# Designing a minibinder against a Rugamonas flavodoxin family protein

The chemical problem at this site is to cover exposed leucines and tryptophans while accommodating the charged side chains and backbone polar groups around them. The target is a flavodoxin family protein from an unclassified Rugamonas, and the binder has 86 residues. All structures and binding effects here are computed, not measured, and may be mistaken.

Target: MKHCLVVYYSRSGLTARAANAIADSCHADLEQIHYAAGPDYQPGNLRALWQALSGAQPALLAPRRDPRDYAVTILGSPVWAYHMAGPMRSYIAARRGRFRRVAAFCTMAGDGGADVLAAMAALAGQNLVASLALRDEQLGRDDYLAPTYTFGRVVSQMVDQLSDVPV

Starting binder: RRIHSERDVRAVYRDGRPFFISATIEVDDDGNVVSATITLSDDDDDEDELTFEEDELDILFEFLERYSVDELDRIIEALFRDLLRQ

Predicted structure:
């Protein structure tokens, strides 16, 4: 049983920056998800926004890692108009019932983080063991490192508690 | 079947910079909308577009009917904030 997996979608790189810091803080395996068209593909801004708003679940390039192999899966998405990115919606929906425990984070330019974290939890079918919303301005400065470290410690403590509980 | 096109354009501002959203609809002789195209451009003439036809067009109209004009303005502003940053 591996301890943590971070799964994220990133368009501008800000969510990827948060995902990397979180993975470092809790020694997680890291997986970026991609559209089926390929790892370098991104739709235009309007298509991406419409996917987020409409609840679309675009096809993904097959992820390499299985959440069932991890004590905690940490899900990460940008906030787009109070919604998660379409690729993250596709990932979670396809794996509902396959997560042992779930944590989540998001990156936001303004607000909407609470809405996205709640939506990810509901789609995953679980309460989150930990959550984090980061603003873009924090990611443009080193202000995000302390909260990501704190989040990673909370997740690591939950992994340790789960490992101490006999089947 | 005759197609009639209409275009509407509005400006949306982010950090003092204008972005232009336009919508073009195509209407048949019976008055039915057969397609809608949304175009986004900035002051550097960088342009993105998305066309809605058939089933996607129905989904778009159901979405637009769900919200007031003020709510749609808030959603559009949030979209620009969230994807057209920097």
């Amino acid at each position: 049983m591996k301890h943590c997996l971070v799964v994220y979608y990133s368009r501008s790189g800000l969510t990827a920056r948060a995902a990397n810091a979180i993975a470092d803080s809790c020694h997680a395996d890291l997986e970026q998800i991609h559209y089926a068209a390929g790892p370098d593909y991104q739709p235009g801004n309007l298509r991406a926004l419409w996917q987020a708003l409409s609840g679309a679940q675009p096809a993904l390039l097959a992820p390499r890692r299985d959440p069932r192999d991890y004590a905690v899966t940490i899900l990460g998405s940008p906030v787009w108009a109070y919604h998660m990115a379409g690729p993250m919606r596709s990932y979670i929906a396809a794996r509902r019932g396959r997560f042992r425990r779930v944590a989540a984070f998001c990156t936001m330019a303004g607000d909407g983080g609470a809405d996205v974290l709640a939506a990810m939890a509901a789609l995953a079918g679980q309460n989150l063991v930990a959550s984090l919303a980061l603003r873009d301005e924090q990611l443009g400065r080193d202000d995000y490192l302390a909260p990501t470290y704190t989040f990673g410690r909370v997740v690591s403590q939950m992994v340790d508690q789960l490992s101490d509980v006999p089947v | 079947r005759r197609i009639h096109s209409e275009r509407d354009v509005r400006a949306v501002y982010r950090d003092g910079r204008p972005f232009f959203i336009s919508a073009t609809i195509e209407v048949d002789d019976d008055g039915n909308v057969v397609s809608a195209t949304i175009t986004l451009s900035d002051d550097d003439d960088d342009e993105d577009e998305l066309t809605f036809e058939e089933d996607e067009l129905d989904i778009l109209f159901e979405f637009l009917e769900r919200y007031s004009v003020d709510e749609l303005d808030r959603i559009i502003e949030a979209l620009f904030r969230d994807l057209l940053r920097q």

Each variant is compared with its parent, the best design up to that point. Swapped residues always belong to the binder, and the residues they touch to the target.

## The helical face and its charged borders

The first variant has threonine in place of Ile38, isoleucine in place of Thr39, phenylalanine in place of Leu50 and asparagine in place of Ala78. In the parent, Ile38 rests on Leu46, Thr39 grazes it, Leu50 covers Leu46, Arg47 and Trp50, and Ala78 meets Ala81 and Tyr82. Prediction places the variant far below the parent. No reliable pose emerges, though adding polarity at two nonpolar contacts may contribute.

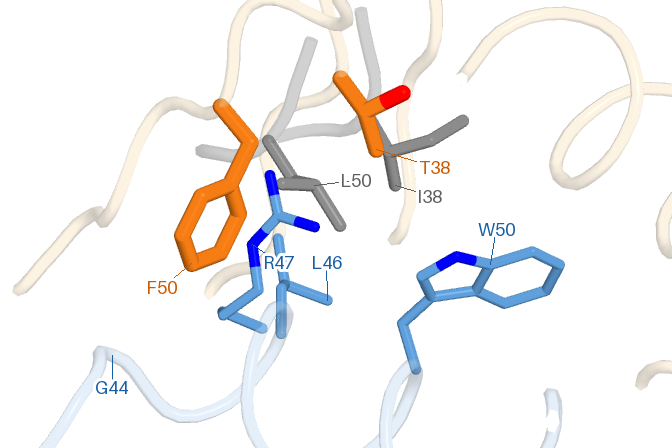
Phenylalanine for Leu50 and threonine for Ile38, overlaid on the parent's pose near target Leu46, Arg47 and Trp50, with old side chains gray, new ones orange and target residues blue. In every panel, a dashed line is a polar contact in that particular model; the discussion ignores those that don't recur across predictions.

Tyrosine in place of Glu56 and tryptophan in place of Arg85 alter the salt-bridge partners of Arg47 and Asp136, respectively. In short, binding is likely much worse. The complex cannot be modelled confidently, perhaps because neither ring supplies the missing charge.

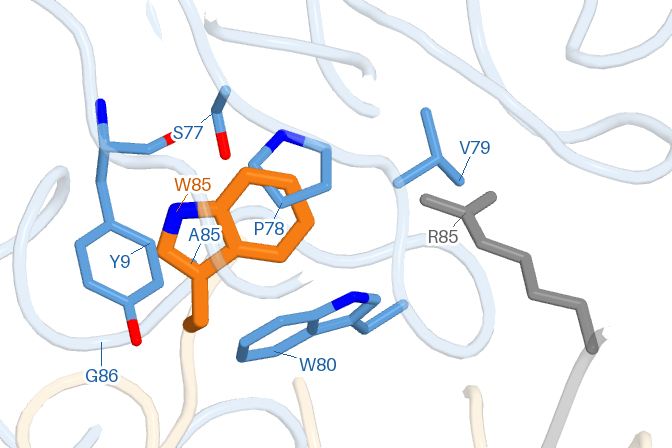
Tryptophan for Arg85, overlaid on the parent's pose, with target Val79 and Trp80.

Alanine in place of Leu60, which lies against Trp50, comes with tyrosine in place of Arg81, which contacts Ala109 and Gly110 and pairs with Asp111. This variant shows a large predicted loss in affinity. Ala60 still reaches Trp50, but Tyr81 keeps only Ala109, making the broken ion pair a plausible cause.

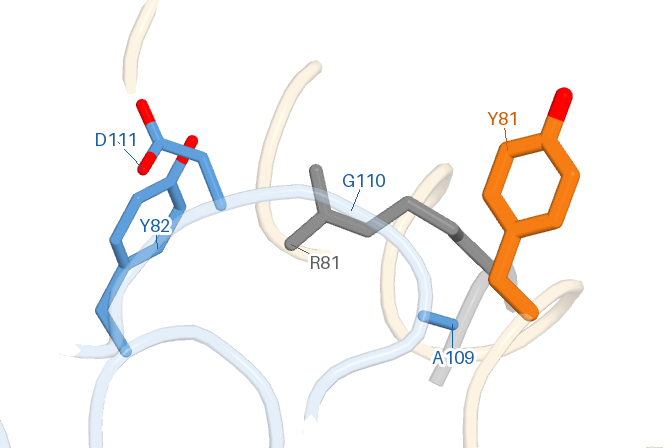
Tyrosine for Arg81, with target Ala109, Gly110 and Asp111.

Another variant carries phenylalanine in place of both Leu50 and Leu60, glutamine in place of Glu56 and arginine in place of Leu83. Both of the first two leucines touch Trp50, Glu56 pairs with Arg47, and Leu83 contacts Asn45, Leu49 and Trp80. It is predicted to be a far weaker binder. With no trustworthy pose, crowding at Trp50 and a charge beside Leu49 remain conjectures.

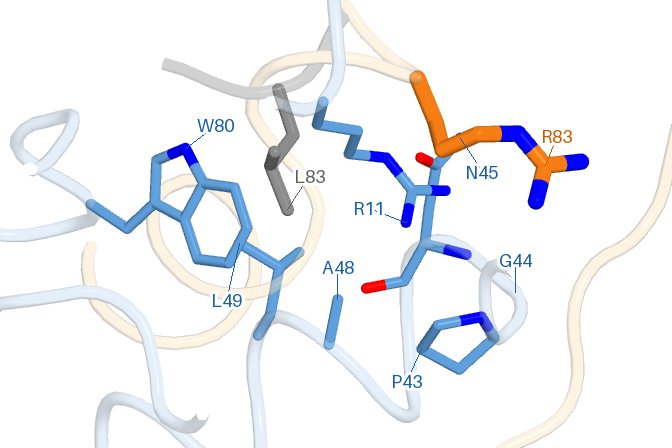
Arginine for Leu83, overlaid on the parent's pose, with target Asn45, Leu49 and Trp80.

Lysine in place of Leu50, over Leu46, Arg47 and Trp50, accompanies methionine in place of Ile75, a neighbor of Leu53. Modelled recognition is much poorer. Lys50 retains Trp50 but brings positive charge close to Arg47, whose bridge to binder Glu56 disappears, while Met75 only brushes Ala81. Repulsion and lost packing probably both matter.

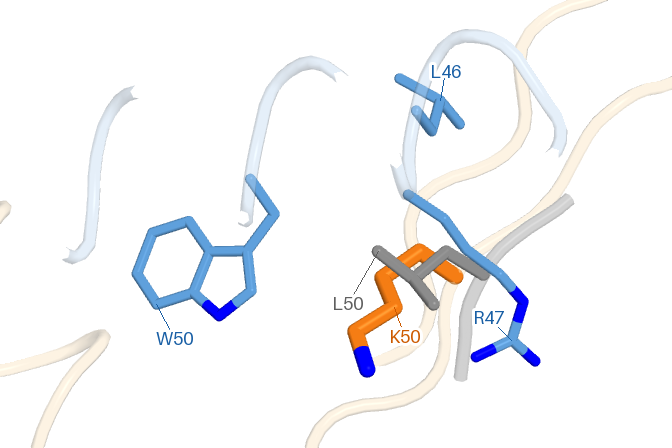
Lysine for Leu50, with target Leu46, Arg47 and Trp50.

Alanine in place of Leu60 returns with isoleucine in place of Leu79, methionine in place of Arg81 and glycine in place of Arg85. These positions cover Trp50; Leu49, Leu53 and Ala81; the Ala109–Asp111 loop; and Asp136, respectively. As a result of these swaps, computed affinity falls sharply. Ala60 keeps Trp50, but Ile79 holds only Leu49, both arginine bridges vanish and binder Ile75 leaves Leu53, suggesting cumulative damage.

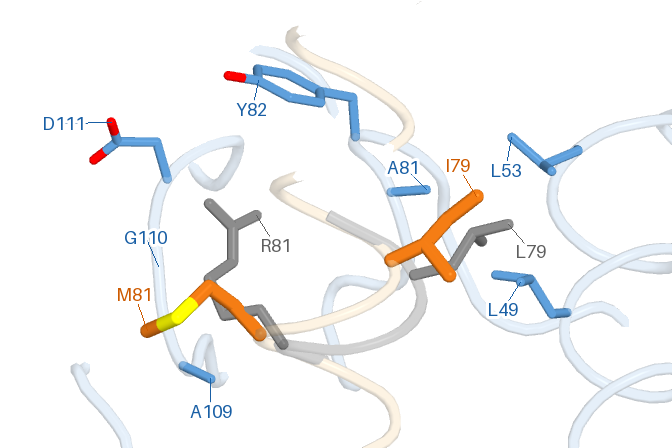
Isoleucine for Leu79 and methionine for Arg81, with target Leu49, Leu53 and Asp111.

## Around the target's Leu49 and Trp80

Leucine in place of Phe52, on Trp50, is combined with phenylalanine in place of Leu79, on Leu49, Leu53 and Ala81. Prediction ranks this variant above the parent, and both swaps are carried forward. Leu52 keeps Trp50, while Phe79 now contacts Asn45, Leu46 and Leu49. Binder Ile59 gains Ser54, although binder Phe63 loses Trp50. The new ring may fit the target helix better, but the pair is tested together.

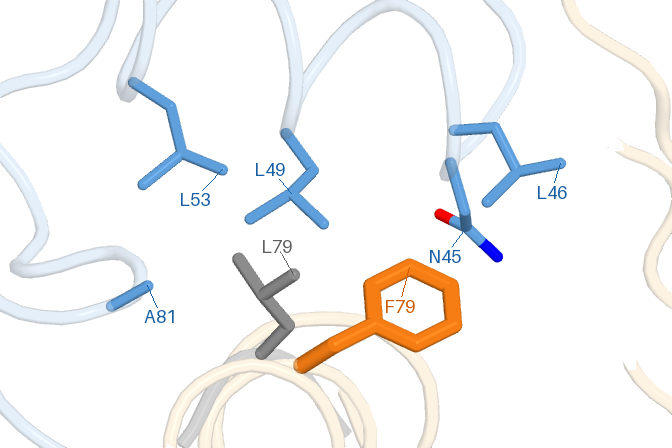
Phenylalanine for Leu79, with target Asn45, Leu46, Leu49 and Leu53.

The next variant has proline in place of Glu49, threonine in place of Leu52, histidine in place of Leu60 and tyrosine in place of Phe79. Glu49 skims Leu46, both leucines touch Trp50, and Phe79 spans Asn45, Leu46 and Leu49. The likely result is much worse binding. No dependable pose is found; proline may disrupt its strand, and the other swaps make nonpolar contacts more polar.

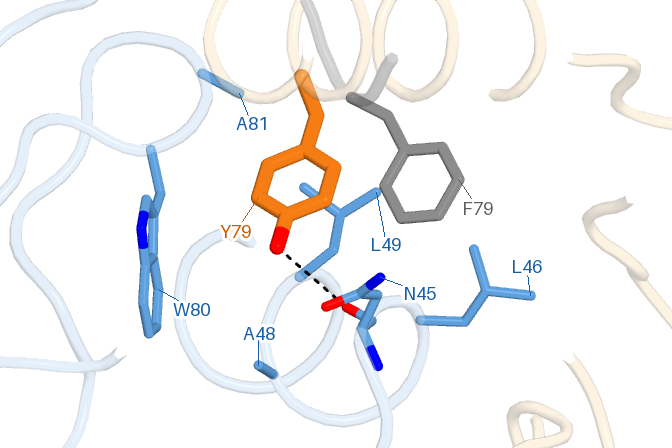
Tyrosine for Phe79, with target Asn45, Leu46 and Leu49.

Aspartate in place of Glu56 joins leucine in place of Asp82. In this parent, Glu56 pairs with Arg47 and hydrogen-bonds to Trp50, while Asp82 touches Trp80 and bonds to the Ala81 backbone. The model indicates a large loss in affinity. Asp56 keeps Trp50 but not Arg47, presumably being too short, and Leu82 cannot form the backbone bond. Binder Arg81 also loses its bridge to Asp111.

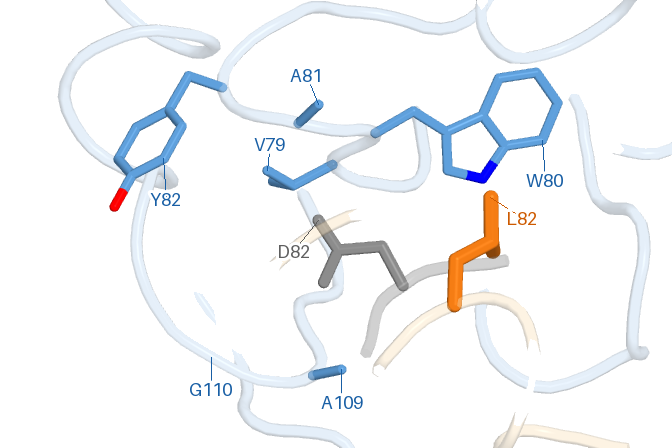
Leucine for Asp82, with target Val79, Trp80 and Ala81.

Leucine goes in place of Ile3, which has no lasting target contact, and in place of Phe79, on Asn45, Leu46 and Leu49. This variant is a weaker binder in prediction. Leu79 touches Leu49 and Ala81, and binder Leu83 trades Ala48 and Trp80 for Asn45. Since position 3 stays off the interface, losing the ring is the likelier cause in this background.

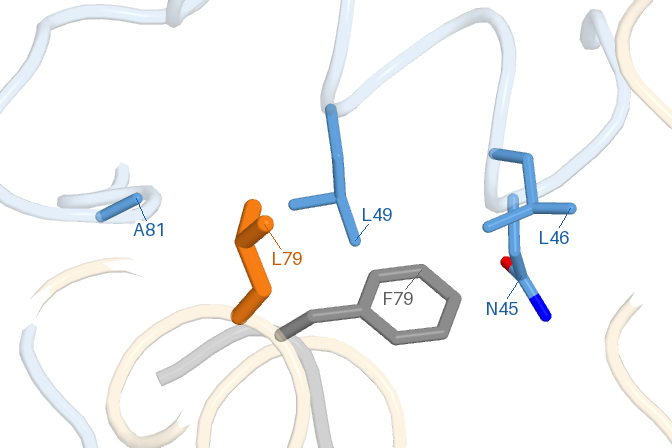
Leucine for Phe79, with target Asn45, Leu46, Leu49 and Ala81.

Tryptophan in place of Leu52, beside Trp50, is paired with lysine in place of Leu83, beside Ala48, Leu49 and Trp80. Predicted recognition is far poorer, and the pose is uncertain. The indole may be too bulky, and lysine, like arginine earlier, may suit this nonpolar patch badly.

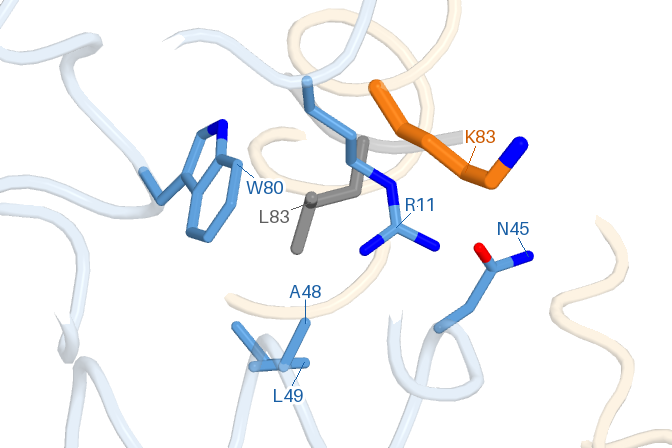
Lysine for Leu83, with target Arg11, Leu49 and Trp80.

## The target's Leu46, Arg47 and Trp50

Valine in place of Leu40, on Leu46, comes with lysine in place of Glu56, the partner of Arg47 and Trp50. With these swaps, expected affinity drops steeply. Val40 preserves its contact, whereas Lys56 has no salt bridge and hardly reaches Trp50, which points to the charge reversal.

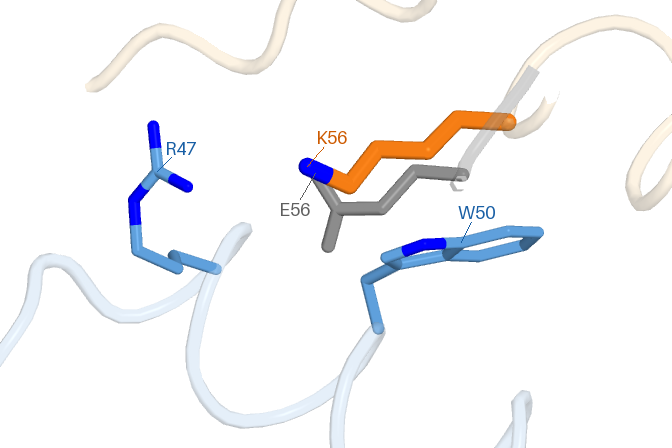
Lysine for Glu56, with target Arg47 and Trp50.

Tyrosine in place of Ile38, against Leu46, accompanies arginine in place of Leu84, which just brushes Asn45. The calculation puts this variant far below the parent. Tyr38 scarcely meets Leu46 and Arg84 finds no steady partner. Binder Glu56 loses its hydrogen bond to Trp50 and binder Ile59 its packing there, suggesting that the interface shifts.

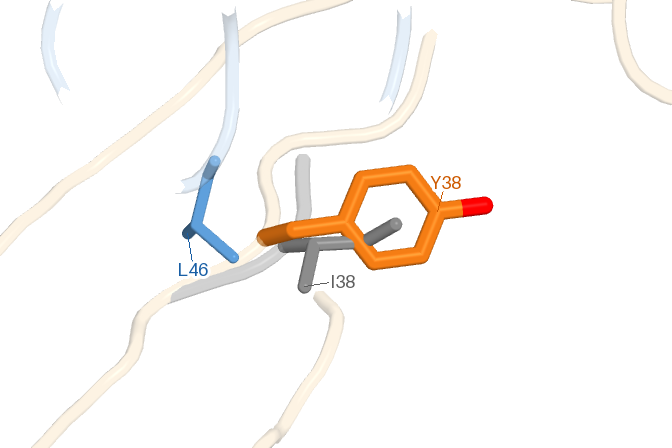
Tyrosine for Ile38, with target Leu46.

Glutamate in place of Asp48 is tested with threonine in place of Ile59, valine in place of Phe79 and alanine in place of Arg81. Asp48 bonds to the backbone of Asn45 and Leu46, Ile59 touches Trp50 and Ser54, Phe79 spans Asn45, Leu46 and Leu49, and Arg81 pairs with Asp111. Binding is likely much worse. Glu48 keeps the backbone bonds and adds one to Asn45, and Thr59 keeps its neighbors. The cost more probably comes from Val79 leaving Asn45 and Leu46, and binder Ala81 leaving the target altogether.

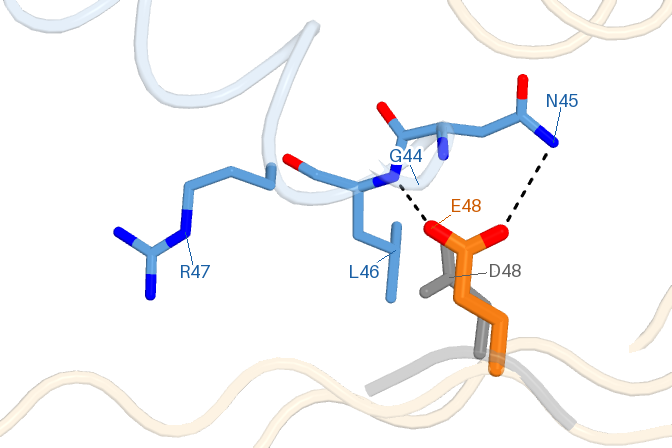
Glutamate for Asp48, with target Gly44, Asn45, Leu46 and Arg47.

## Along the binder's second helix

A further variant has phenylalanine in place of Leu52, alanine in place of Ile59, isoleucine in place of Leu83 and phenylalanine in place of Arg85. Leu52 touches Trp50, Ile59 touches Trp50 and Ser54, Leu83 meets Ala48, Leu49 and Trp80, and Arg85 has no persistent contact in this parent. The variant shows a predicted gain in affinity and becomes the parent. Ile83 meets Asn45, Leu49 and Trp80, while Phe85 has no steady partner. Ala59 largely withdraws from Trp50, which binder Phe52 and Phe63 now both touch, though binder Glu56 loses its hydrogen bond there. Aromatic packing may help, but no swap is isolated.

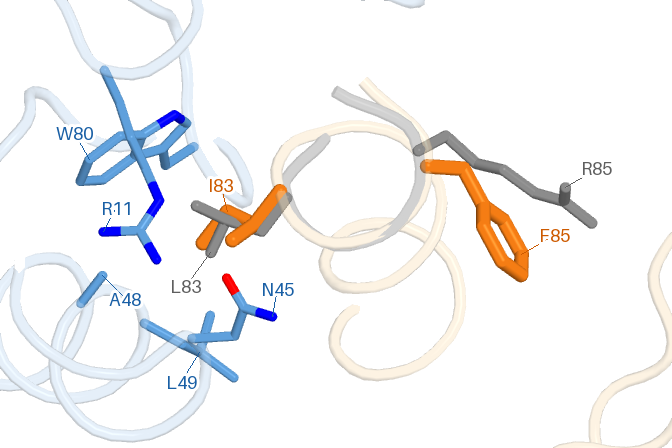
Isoleucine for Leu83 and phenylalanine for Arg85, with target Asn45, Leu49 and Trp80.

Leucine in place of Ile3, away from the interface, now joins glutamine in place of Asp82, which touches Val79 and Trp80 and bonds to the Ala81 backbone. The variant is predicted to bind far more weakly. Gln82 keeps only Trp80, and neighboring contacts rearrange. As with leucine at position 82, the missing backbone bond is the probable cause.

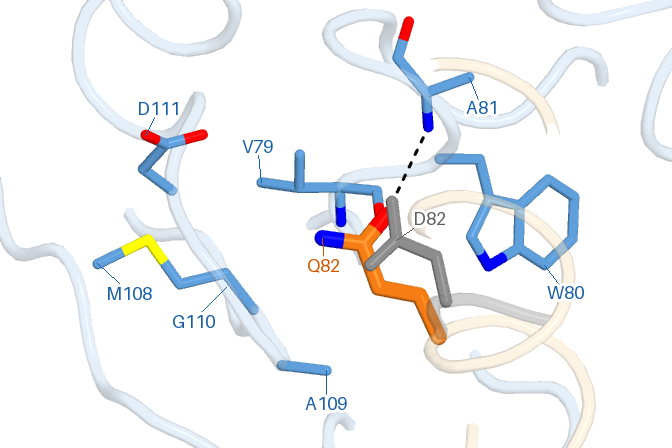
Glutamine for Asp82, with target Val79, Trp80 and Ala81.

Threonine in place of Ser22 is combined with leucine in place of both Phe79 and Ile83, and valine in place of Leu84. Ser22 has no steady contact, Phe79 covers Asn45, Leu46 and Leu49, Ile83 covers Asn45, Leu49 and Trp80, and Leu84 grazes Asn45. Modelled recognition is about equal to the parent's, and the parent is retained. Leu79 gives up Leu46, but Leu83 adds Ala48 and Val84 settles against Asn45, perhaps compensating for the ring.

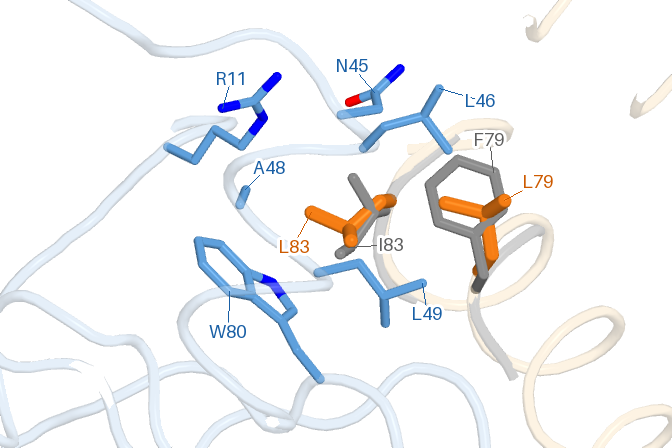
Leucine for Ile83 and Phe79, with target Asn45, Leu46, Leu49 and Trp80.

## The interface as a whole

The best design carries Ala59, Phe79, Ile83 and Phe85, with the original Phe52 restored. It is predicted to bind better than the starting design, with a confidently modelled interface.

Final binder: RRIHSERDVRAVYRDGRPFFISATIEVDDDGNVVSATITLSDDDDDEDELTFEEDELDALFEFLERYSVDELDRIIEAFFRDILFQ

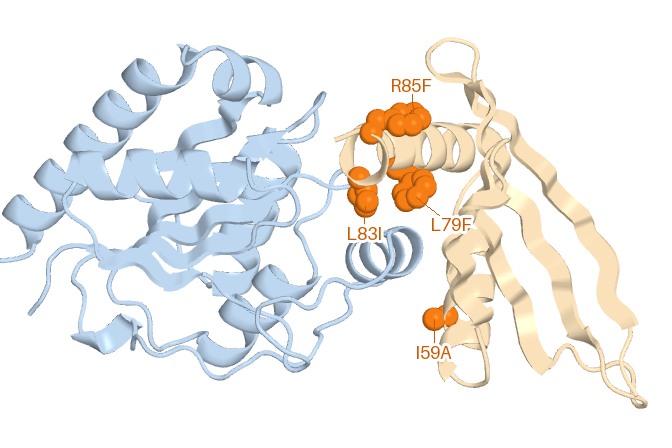
The final complex, with the target pale blue, the binder pale orange and side chains that differ from the start as orange spheres.

The predictions favor nonpolar cover for the target's Leu46, Leu49, Trp50, Leu53 and Trp80. On the binder, this means aliphatic side chains at 38, 40, 50, 60 and 75, phenylalanine at 52 and 63, and isoleucine or leucine at 83. Position 79 favors phenylalanine, although leucine can serve when its neighbors also change.

Around that core, the models favor binder Glu56 opposite target Arg47, binder Arg81 opposite target Asp111, binder Asp82 at the target's Ala81 backbone, and a carboxylate at binder position 48 for the backbone of target Asn45 and Leu46. Because swaps come in groups, these preferences are inferences. The predictions argue against positive charge at binder positions 50, 56 and 83, polar groups in the nonpolar core, and swaps that break the Glu56, Arg81 or Asp82 pairings.